A binder at this site must recognize a β-strand whose backbone offers hydrogen bonds and whose side chains mix basic and hydrophobic groups, with a helix close by. The chemical problem is to satisfy backbone, charge and shape together. The target is a MoaD/ThiS family protein from Thermoprotei, or possibly one domain of it, and the binder is a nanobody. All structures and binding changes described here are computational predictions, not observations.

Target sequence: MLSSTARRKSLIEILVLPDRVKHKINTDKIKVKELVERIKGDLESLAILVNGKLVEDPDSTIEKRDKVVVIRQATGGI

Starting nanobody: QVQLQESGGGLVQPGGSLRLSCAASGTIFRFRDMGWYRQAPGKERELVASIAGEDFIAYAESVEGRFTISRDNVKNTLYLQMNSLKPEDTAMYYCRDNDLGSWGQGTQVTVSS

The predicted pose of the binder on its target:
């Protein structure tokens, strides 16, 4: 049995819609392009809102305490 | 090829707990994107939780705080600890290797008073 309390403090949380799935990433920061790869999307098919503002630069950094919402756009409508 | 075998389902009262297990064979487990999915009668199969590597975990909002996904890379086993179970959690639960698209056969969880 191992104690690992230090790992609980460095999580980035992202809500992905419309599915309402919350991703928890154990790091202090992640680039937008890395997030896109992890949720198996591509930047052109996602709307990424950081603190309510649209972010389009794949090199932008998302940090702990940022409020991140990702909206999957229209694959089912096409 | 991957073979996935779920176990640990059953009948439980509301507020109860179950731990599901998924034994994986025929692959290197520790690097896989693995997940638990569920399907209730008349509903579409939905993601419950997933884990990829050491750093990436996801939960449906409906189970966050109540369910915990984990894995044992020595035993090649994926777990879902389900606490504070509600009737709405009643479903067939499936293990999936998300990288290969492989499914287990499912294990039934029924939450009823």

Numbering runs sequentially along each chain, not by an antibody scheme, and every substitution is in the binder.

The starting design is the first running best. Its CDR2 residues Asp55, Ile57 and Tyr59 and framework Glu61 pair backbone to backbone with target Asn26, Lys24, Lys22 and Arg20, respectively. Binder Phe56 rests against target Ile25 and Arg38, and four binder carboxylates form salt bridges.

## Candidate 1: position 30

Lysine in place of Arg30 is expected to leave affinity about the same. Neither of these basic CDR1 side chains keeps a steady hold on the target.

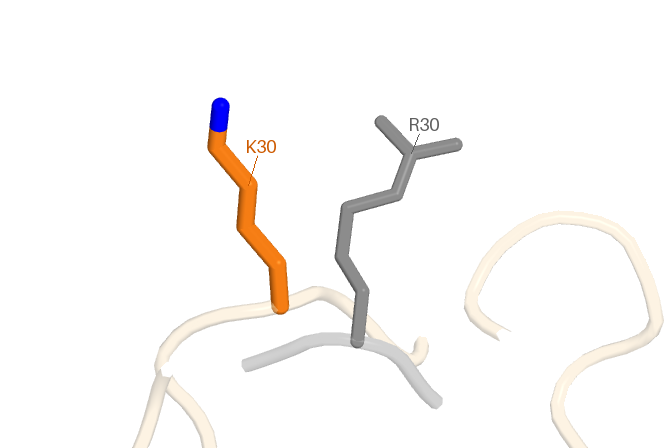
Lysine in place of Arg30, with no target residue near enough to draw; close-ups show old side chains in gray, new ones in orange and target residues in blue. The close-ups each come from a single predicted structure, whose polar contacts are dashed; some don't hold up in repeat predictions, and the text doesn't count them.

## Candidate 2: positions 52 and 59

Glycine in place of Ala52, with lysine in place of Tyr59, is expected to reduce affinity. Ala52 only grazes target Arg38, while Tyr59 pairs with target Lys22. The new lysine may be repelled by this basic strand, but the candidate cannot be placed reliably.

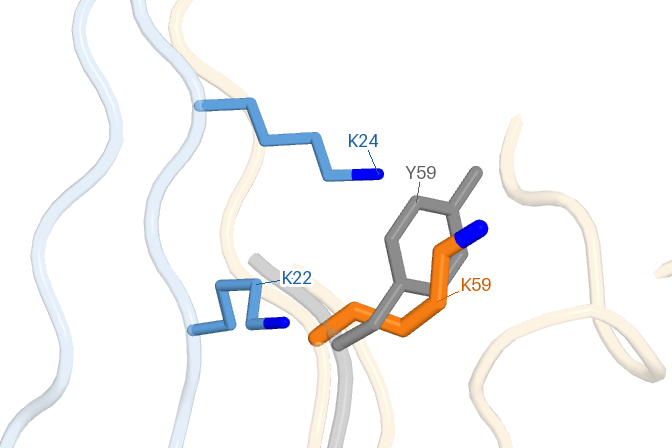
Lysine in place of Tyr59, with target Lys22 and Lys24.

## Candidate 3: positions 55 and 58

Serine in place of Asp55 and isoleucine in place of Ala58 are expected to reduce affinity greatly. Asp55 lies against target Asn26, and Ala58 against target His23. Isoleucine might crowd the latter contact, though the new binding geometry is uncertain.

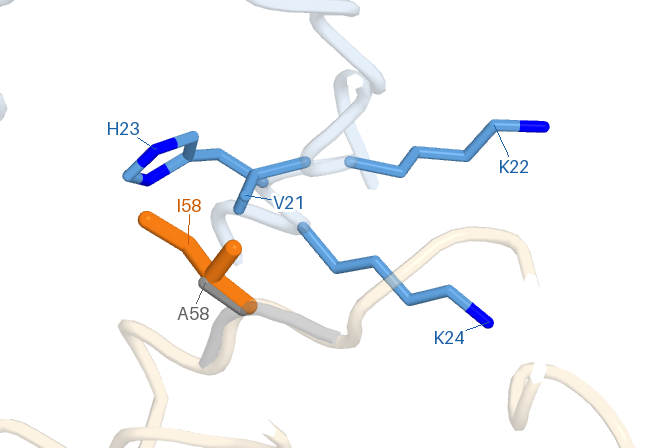
Isoleucine in place of Ala58, overlaid on the earlier pose, with target Val21 through Lys24.

## Candidate 4: positions 54 and 57

With aspartate in place of Glu54 and valine in place of Ile57, the expectation is reduced affinity. Both shorten a side chain, and only Ile57 has a steady contact, its backbone bond to target Lys24. No dependable pose emerges to explain the loss.

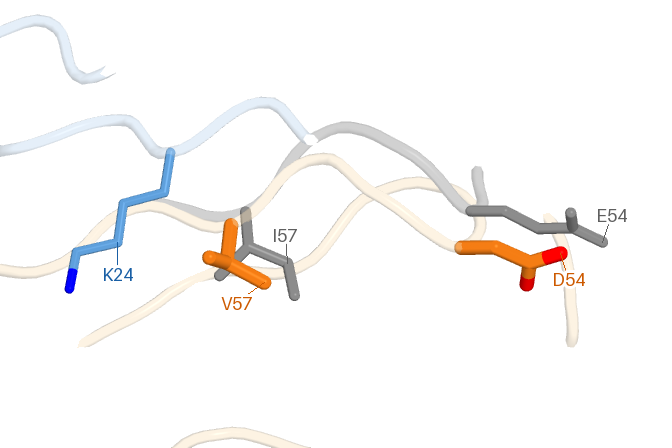
Valine in place of Ile57 and aspartate in place of Glu54, with target Lys24.

## Candidate 5: positions 55, 56 and 59

Glutamine in place of both Asp55 and Phe56, plus glycine in place of Tyr59, is expected to reduce affinity. Two rings disappear, including the one against target Ile25 and Arg38, and glycine may loosen the paired strand. The pose remains unresolved.

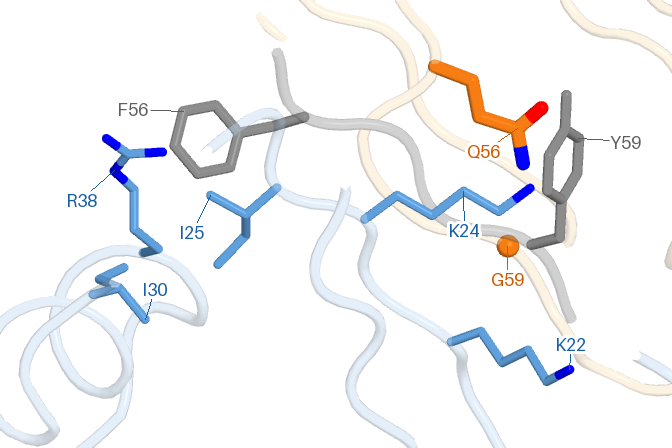
Glycine in place of Tyr59 and glutamine in place of Phe56, with target Lys22, Lys24, Ile25 and Arg38.

## Candidate 6: positions 55, 58 and 99

Tyrosine in place of Asp55, with leucine in place of both Ala58 and Asp99, is expected to reduce affinity sharply. This adds bulk beside target His23 and removes a CDR3 charge that pairs with target Lys40. Either could matter, but the complex is too uncertain to say.

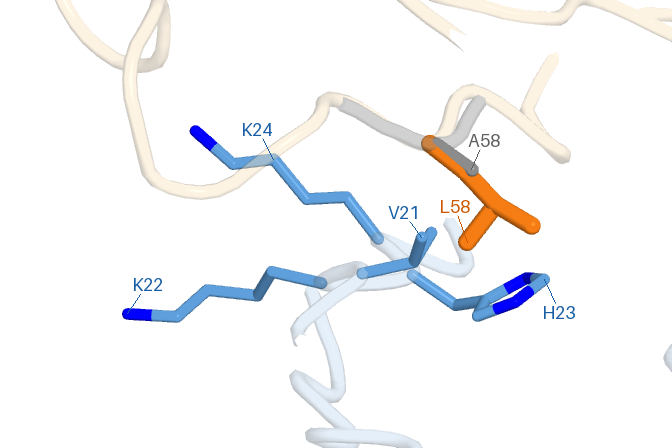
Leucine in place of Ala58, overlaid on the earlier pose, with target Val21 through Lys24.

## Candidate 7: position 99

Serine in place of Asp99 is expected to reduce affinity greatly. Serine cannot form the salt bridge to target Lys40, although, with no reliable pose, a disturbed CDR3 is also a possible cause.

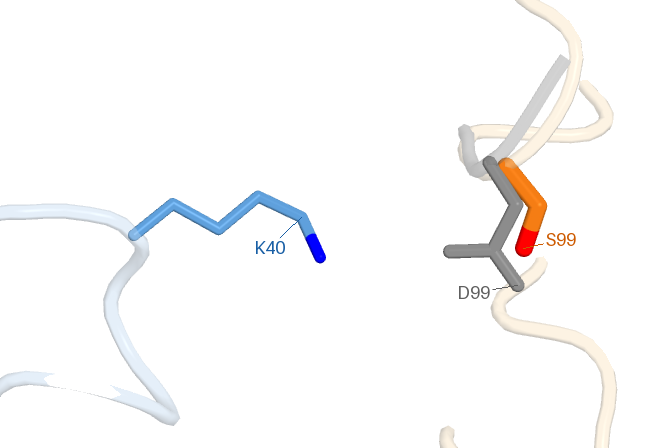
Serine in place of Asp99, overlaid on the earlier pose, with target Lys40.

## Candidate 8: positions 55 to 57

Tryptophan in place of Asp55, glutamate in place of Phe56 and tyrosine in place of Ile57 are together expected to reduce affinity. The stretch facing target Lys24 through Asn26 changes entirely, and its new placement is too doubtful to single out a cause.

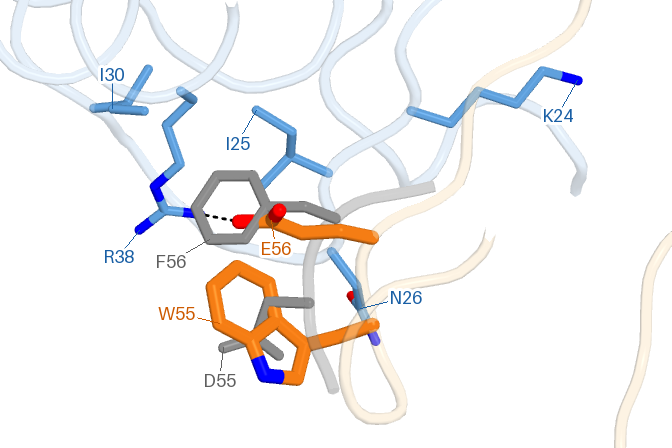
Glutamate in place of Phe56 and tryptophan in place of Asp55, with target Lys24, Ile25, Asn26 and Arg38.

## Candidate 9: position 55

Proline in place of Asp55 is expected to preserve affinity. It keeps both the packing and the backbone bond with target Asn26, while binder Phe56 gains contact with target Ile30. The carboxylate appears dispensable here.

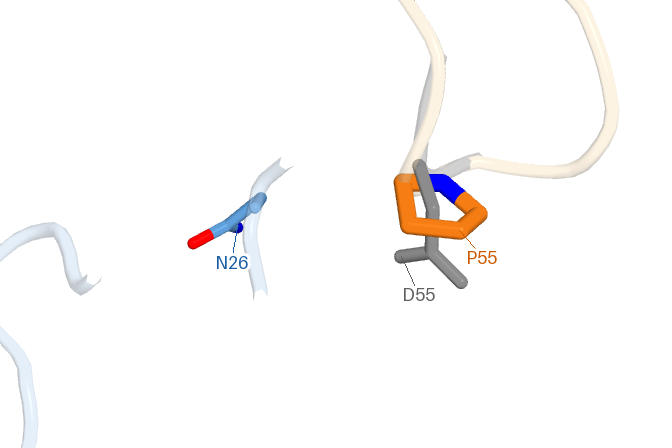
Proline in place of Asp55, with target Asn26.

## Candidate 10: positions 56 and 99

Little change in affinity is expected from tyrosine in place of Phe56 with glutamate in place of Asp99. Tyrosine retains the ring's packing and adds hydrogen bonds to target His23 and the backbone of target Arg38, which also gains a salt bridge from binder Asp55. Glutamate loses hold of target Lys40, so gains and losses may cancel. The starting design remains the running best.

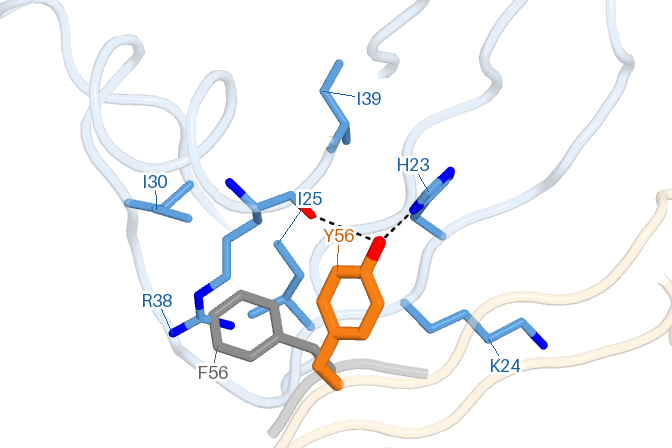
Tyrosine in place of Phe56, with target His23, Ile25 and Arg38.

## Candidate 11: positions 55 and 59

Glycine in place of Asp55, with lysine in place of Tyr59, is expected to reduce affinity substantially. Both positions pair with the target strand, and added flexibility or charge repulsion could disrupt them. The model finds no convincing arrangement.

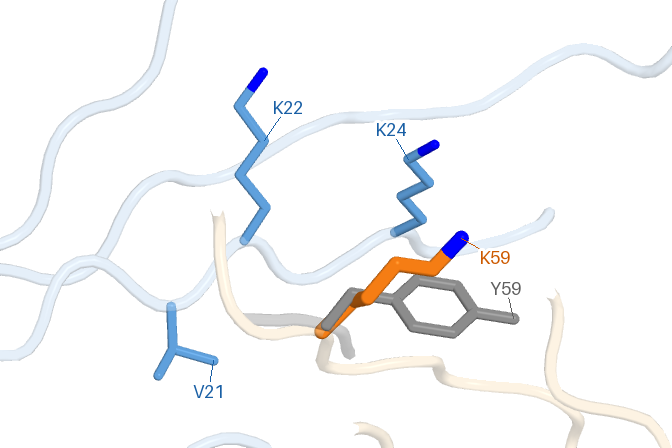
Lysine in place of Tyr59, with target Val21, Lys22 and Lys24.

## Candidate 12: positions 56 and 59

Glutamate in place of Phe56 and tryptophan in place of Tyr59 are expected to leave affinity essentially unchanged. Glutamate trades ring packing for a salt bridge to target Arg38, and tryptophan adds packing against target Lys22 and Lys24. Perhaps offsetting this, binder Asp55 loses its backbone bond and binder Glu64 its salt bridge to target Lys24.

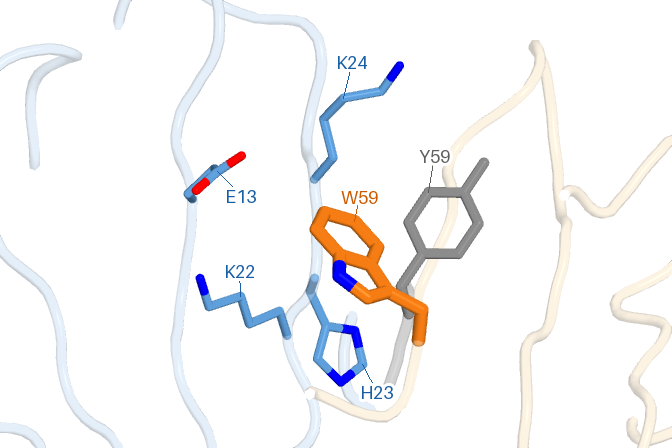
Tryptophan in place of Tyr59, with target Glu13, Lys22, His23 and Lys24.

## Candidate 13: position 57

Leucine in place of Ile57 is expected to enhance affinity. Both make the same backbone bond to target Lys24, so the contacts do not explain the gain. This becomes the running best.

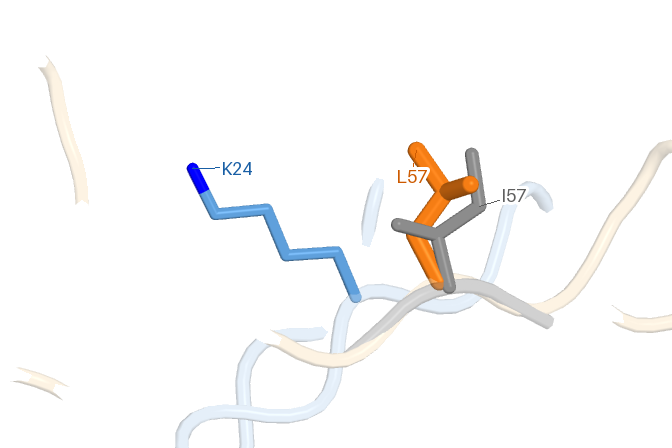
Leucine in place of Ile57, with target Lys24.

## Candidate 14: positions 29, 56 and 57

Serine in place of Phe29, tyrosine in place of Phe56 and tryptophan in place of Leu57 are expected to enhance affinity greatly. Position 29 has no steady contact before or after. Tyrosine adds packing and a hydrogen bond at target His23, while tryptophan keeps the backbone bond and spreads over target Leu11, Lys24 and Asn26. Binder Asp55 exchanges packing on target Asn26 for a salt bridge to target Arg38. The rings plausibly contribute, though their shares are not separated here. All three substitutions carry forward.

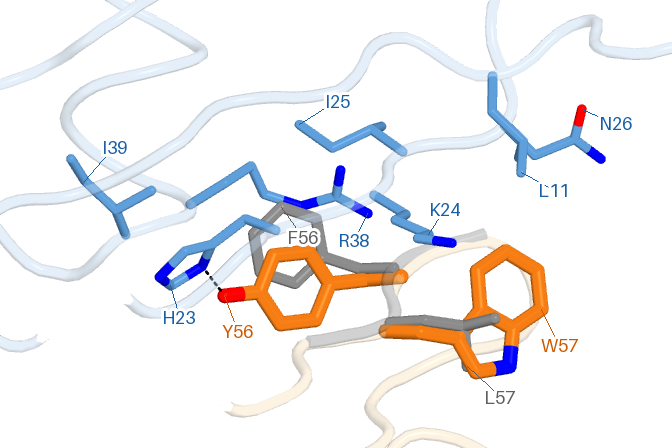
Tyrosine in place of Phe56 and tryptophan in place of Leu57, with target Leu11, His23 through Asn26, and Arg38.

## Candidate 15: position 53

Serine in place of Gly53 is expected to reduce affinity severely. Neither engages the target steadily, but binder Asp55 shifts from target Arg38 to target Asn26. The loop may need a backbone conformation that glycine adopts more easily.

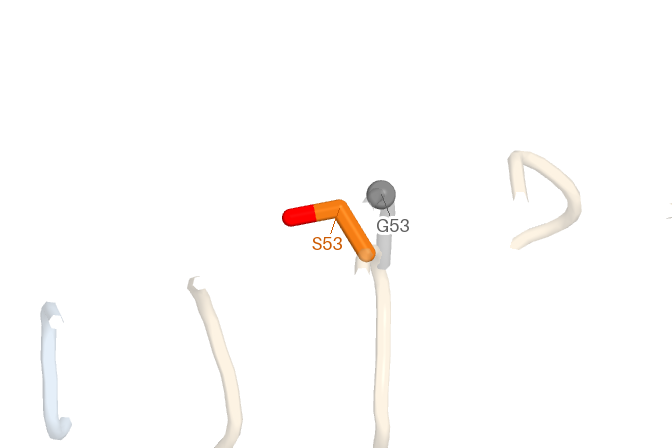
Serine in place of Gly53, with no target residue near enough to draw.

## Candidate 16: position 57

With tyrosine in place of Trp57, reduced affinity is expected. The backbone bond survives, but packing on target Leu11, Lys24 and Asn26 is lost, suggesting that the broader indole ring matters.

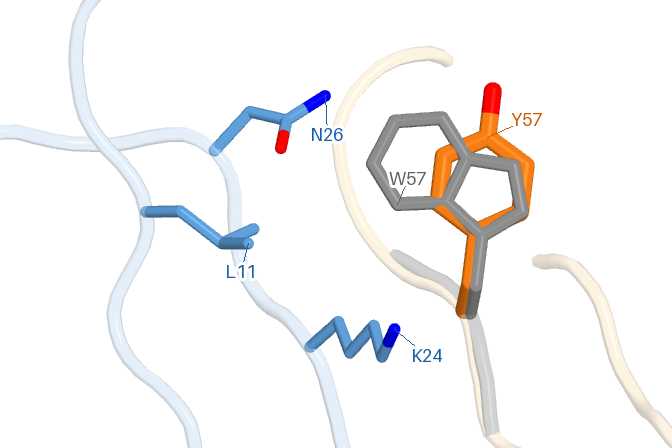
Tyrosine in place of Trp57, with target Leu11, Lys24 and Asn26.

## Candidate 17: positions 52 and 58

Proline in place of Ala52 and threonine in place of Ala58 are expected to enhance affinity. Position 52 stays clear of the target, and threonine, like alanine, touches target His23. Binder Tyr59 gains packing on target Lys24, and binder Asp55 packs and hydrogen-bonds with target Asn26. Salt bridges from binder Asp33 to target Lys40 and from Asp55 to target Arg38 disappear. Proline may stiffen the loop and threonine favor the strand, but neither is tested alone. This is the new running best.

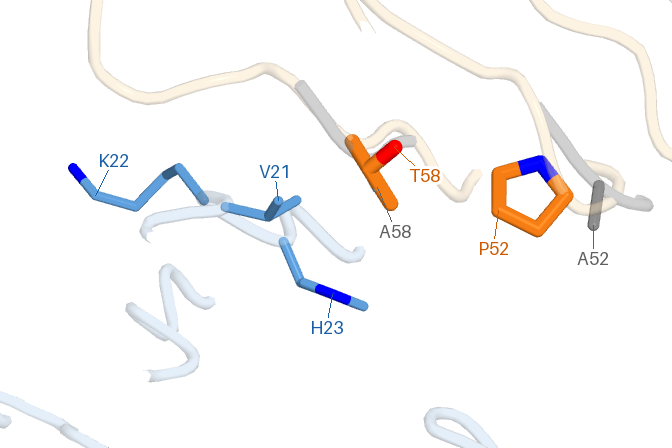
Threonine in place of Ala58 and proline in place of Ala52, with target Val21, Lys22 and His23.

## Candidate 18: positions 32, 57 and 58

Alanine in place of Arg32, valine in place of Trp57 and alanine in place of Thr58 are expected to reduce affinity greatly. Valine still touches target Lys24 but misses target Asn26, and binder Asp55 and Tyr56 each lose a hydrogen bond. Binder Asp33 regains its salt bridge, apparently too little to offset the poorer CDR2 fit.

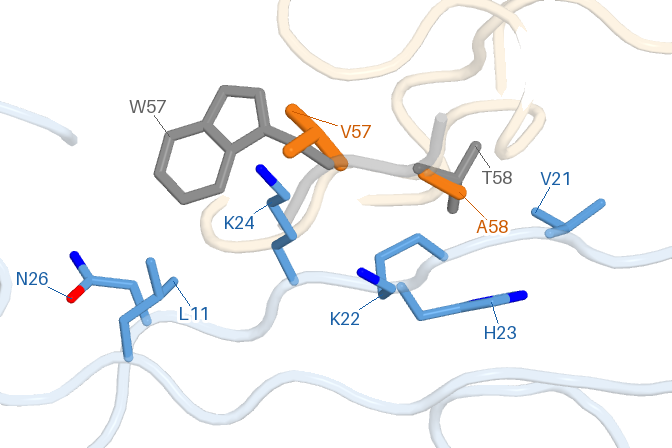
Valine in place of Trp57 and alanine in place of Thr58, with target Leu11, His23, Lys24 and Asn26.

## Candidate 19: position 32

Asparagine in place of Arg32 is expected to make little difference to affinity. This CDR1 position has no steady target contact with either residue, and the running best stands.

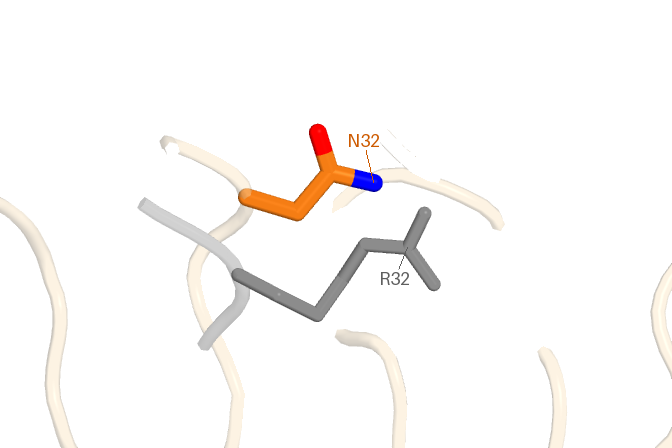
Asparagine in place of Arg32, with no target residue near enough to draw.

## The resulting design

Candidate 17 is the overall best, carrying Ser29, Pro52, Tyr56, Trp57 and Thr58. Its interface is modelled with confidence, and its predicted affinity is much higher than the starting design's.

Final sequence: QVQLQESGGGLVQPGGSLRLSCAASGTISRFRDMGWYRQAPGKERELVASIPGEDYWTYAESVEGRFTISRDNVKNTLYLQMNSLKPEDTAMYYCRDNDLGSWGQGTQVTVSS

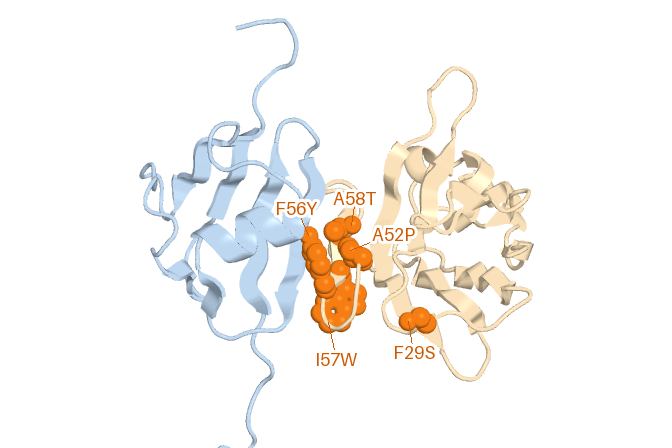
The final complex, with the target pale blue, the binder pale orange and side chains that differ from the start as orange spheres.

## What this target wants

The predictions favor backbone pairing of binder positions 55, 57, 59 and 61 with the target strand. Along it, they favor tryptophan at 57 over target Lys24 and Asn26, and tyrosine at 56, packing toward the helix and hydrogen-bonding to target His23 and the backbone of target Arg38. Position 59 suits an aromatic ring and 58 a small residue, with threonine there accompanying proline at 52. In the framework, Leu47 covers target Val21, while Glu61 and Glu64 complement target Arg20 and Lys24.

The predictions argue against serine at 53, smaller side chains at 57, and serine at 99, although Asp99 makes no steady contact in the final complex. Lysine at 59 and leucine or isoleucine at 58 also look unfavorable, but appear only alongside other substitutions. Overall, close fit along the strand seems to count for more than added salt bridges.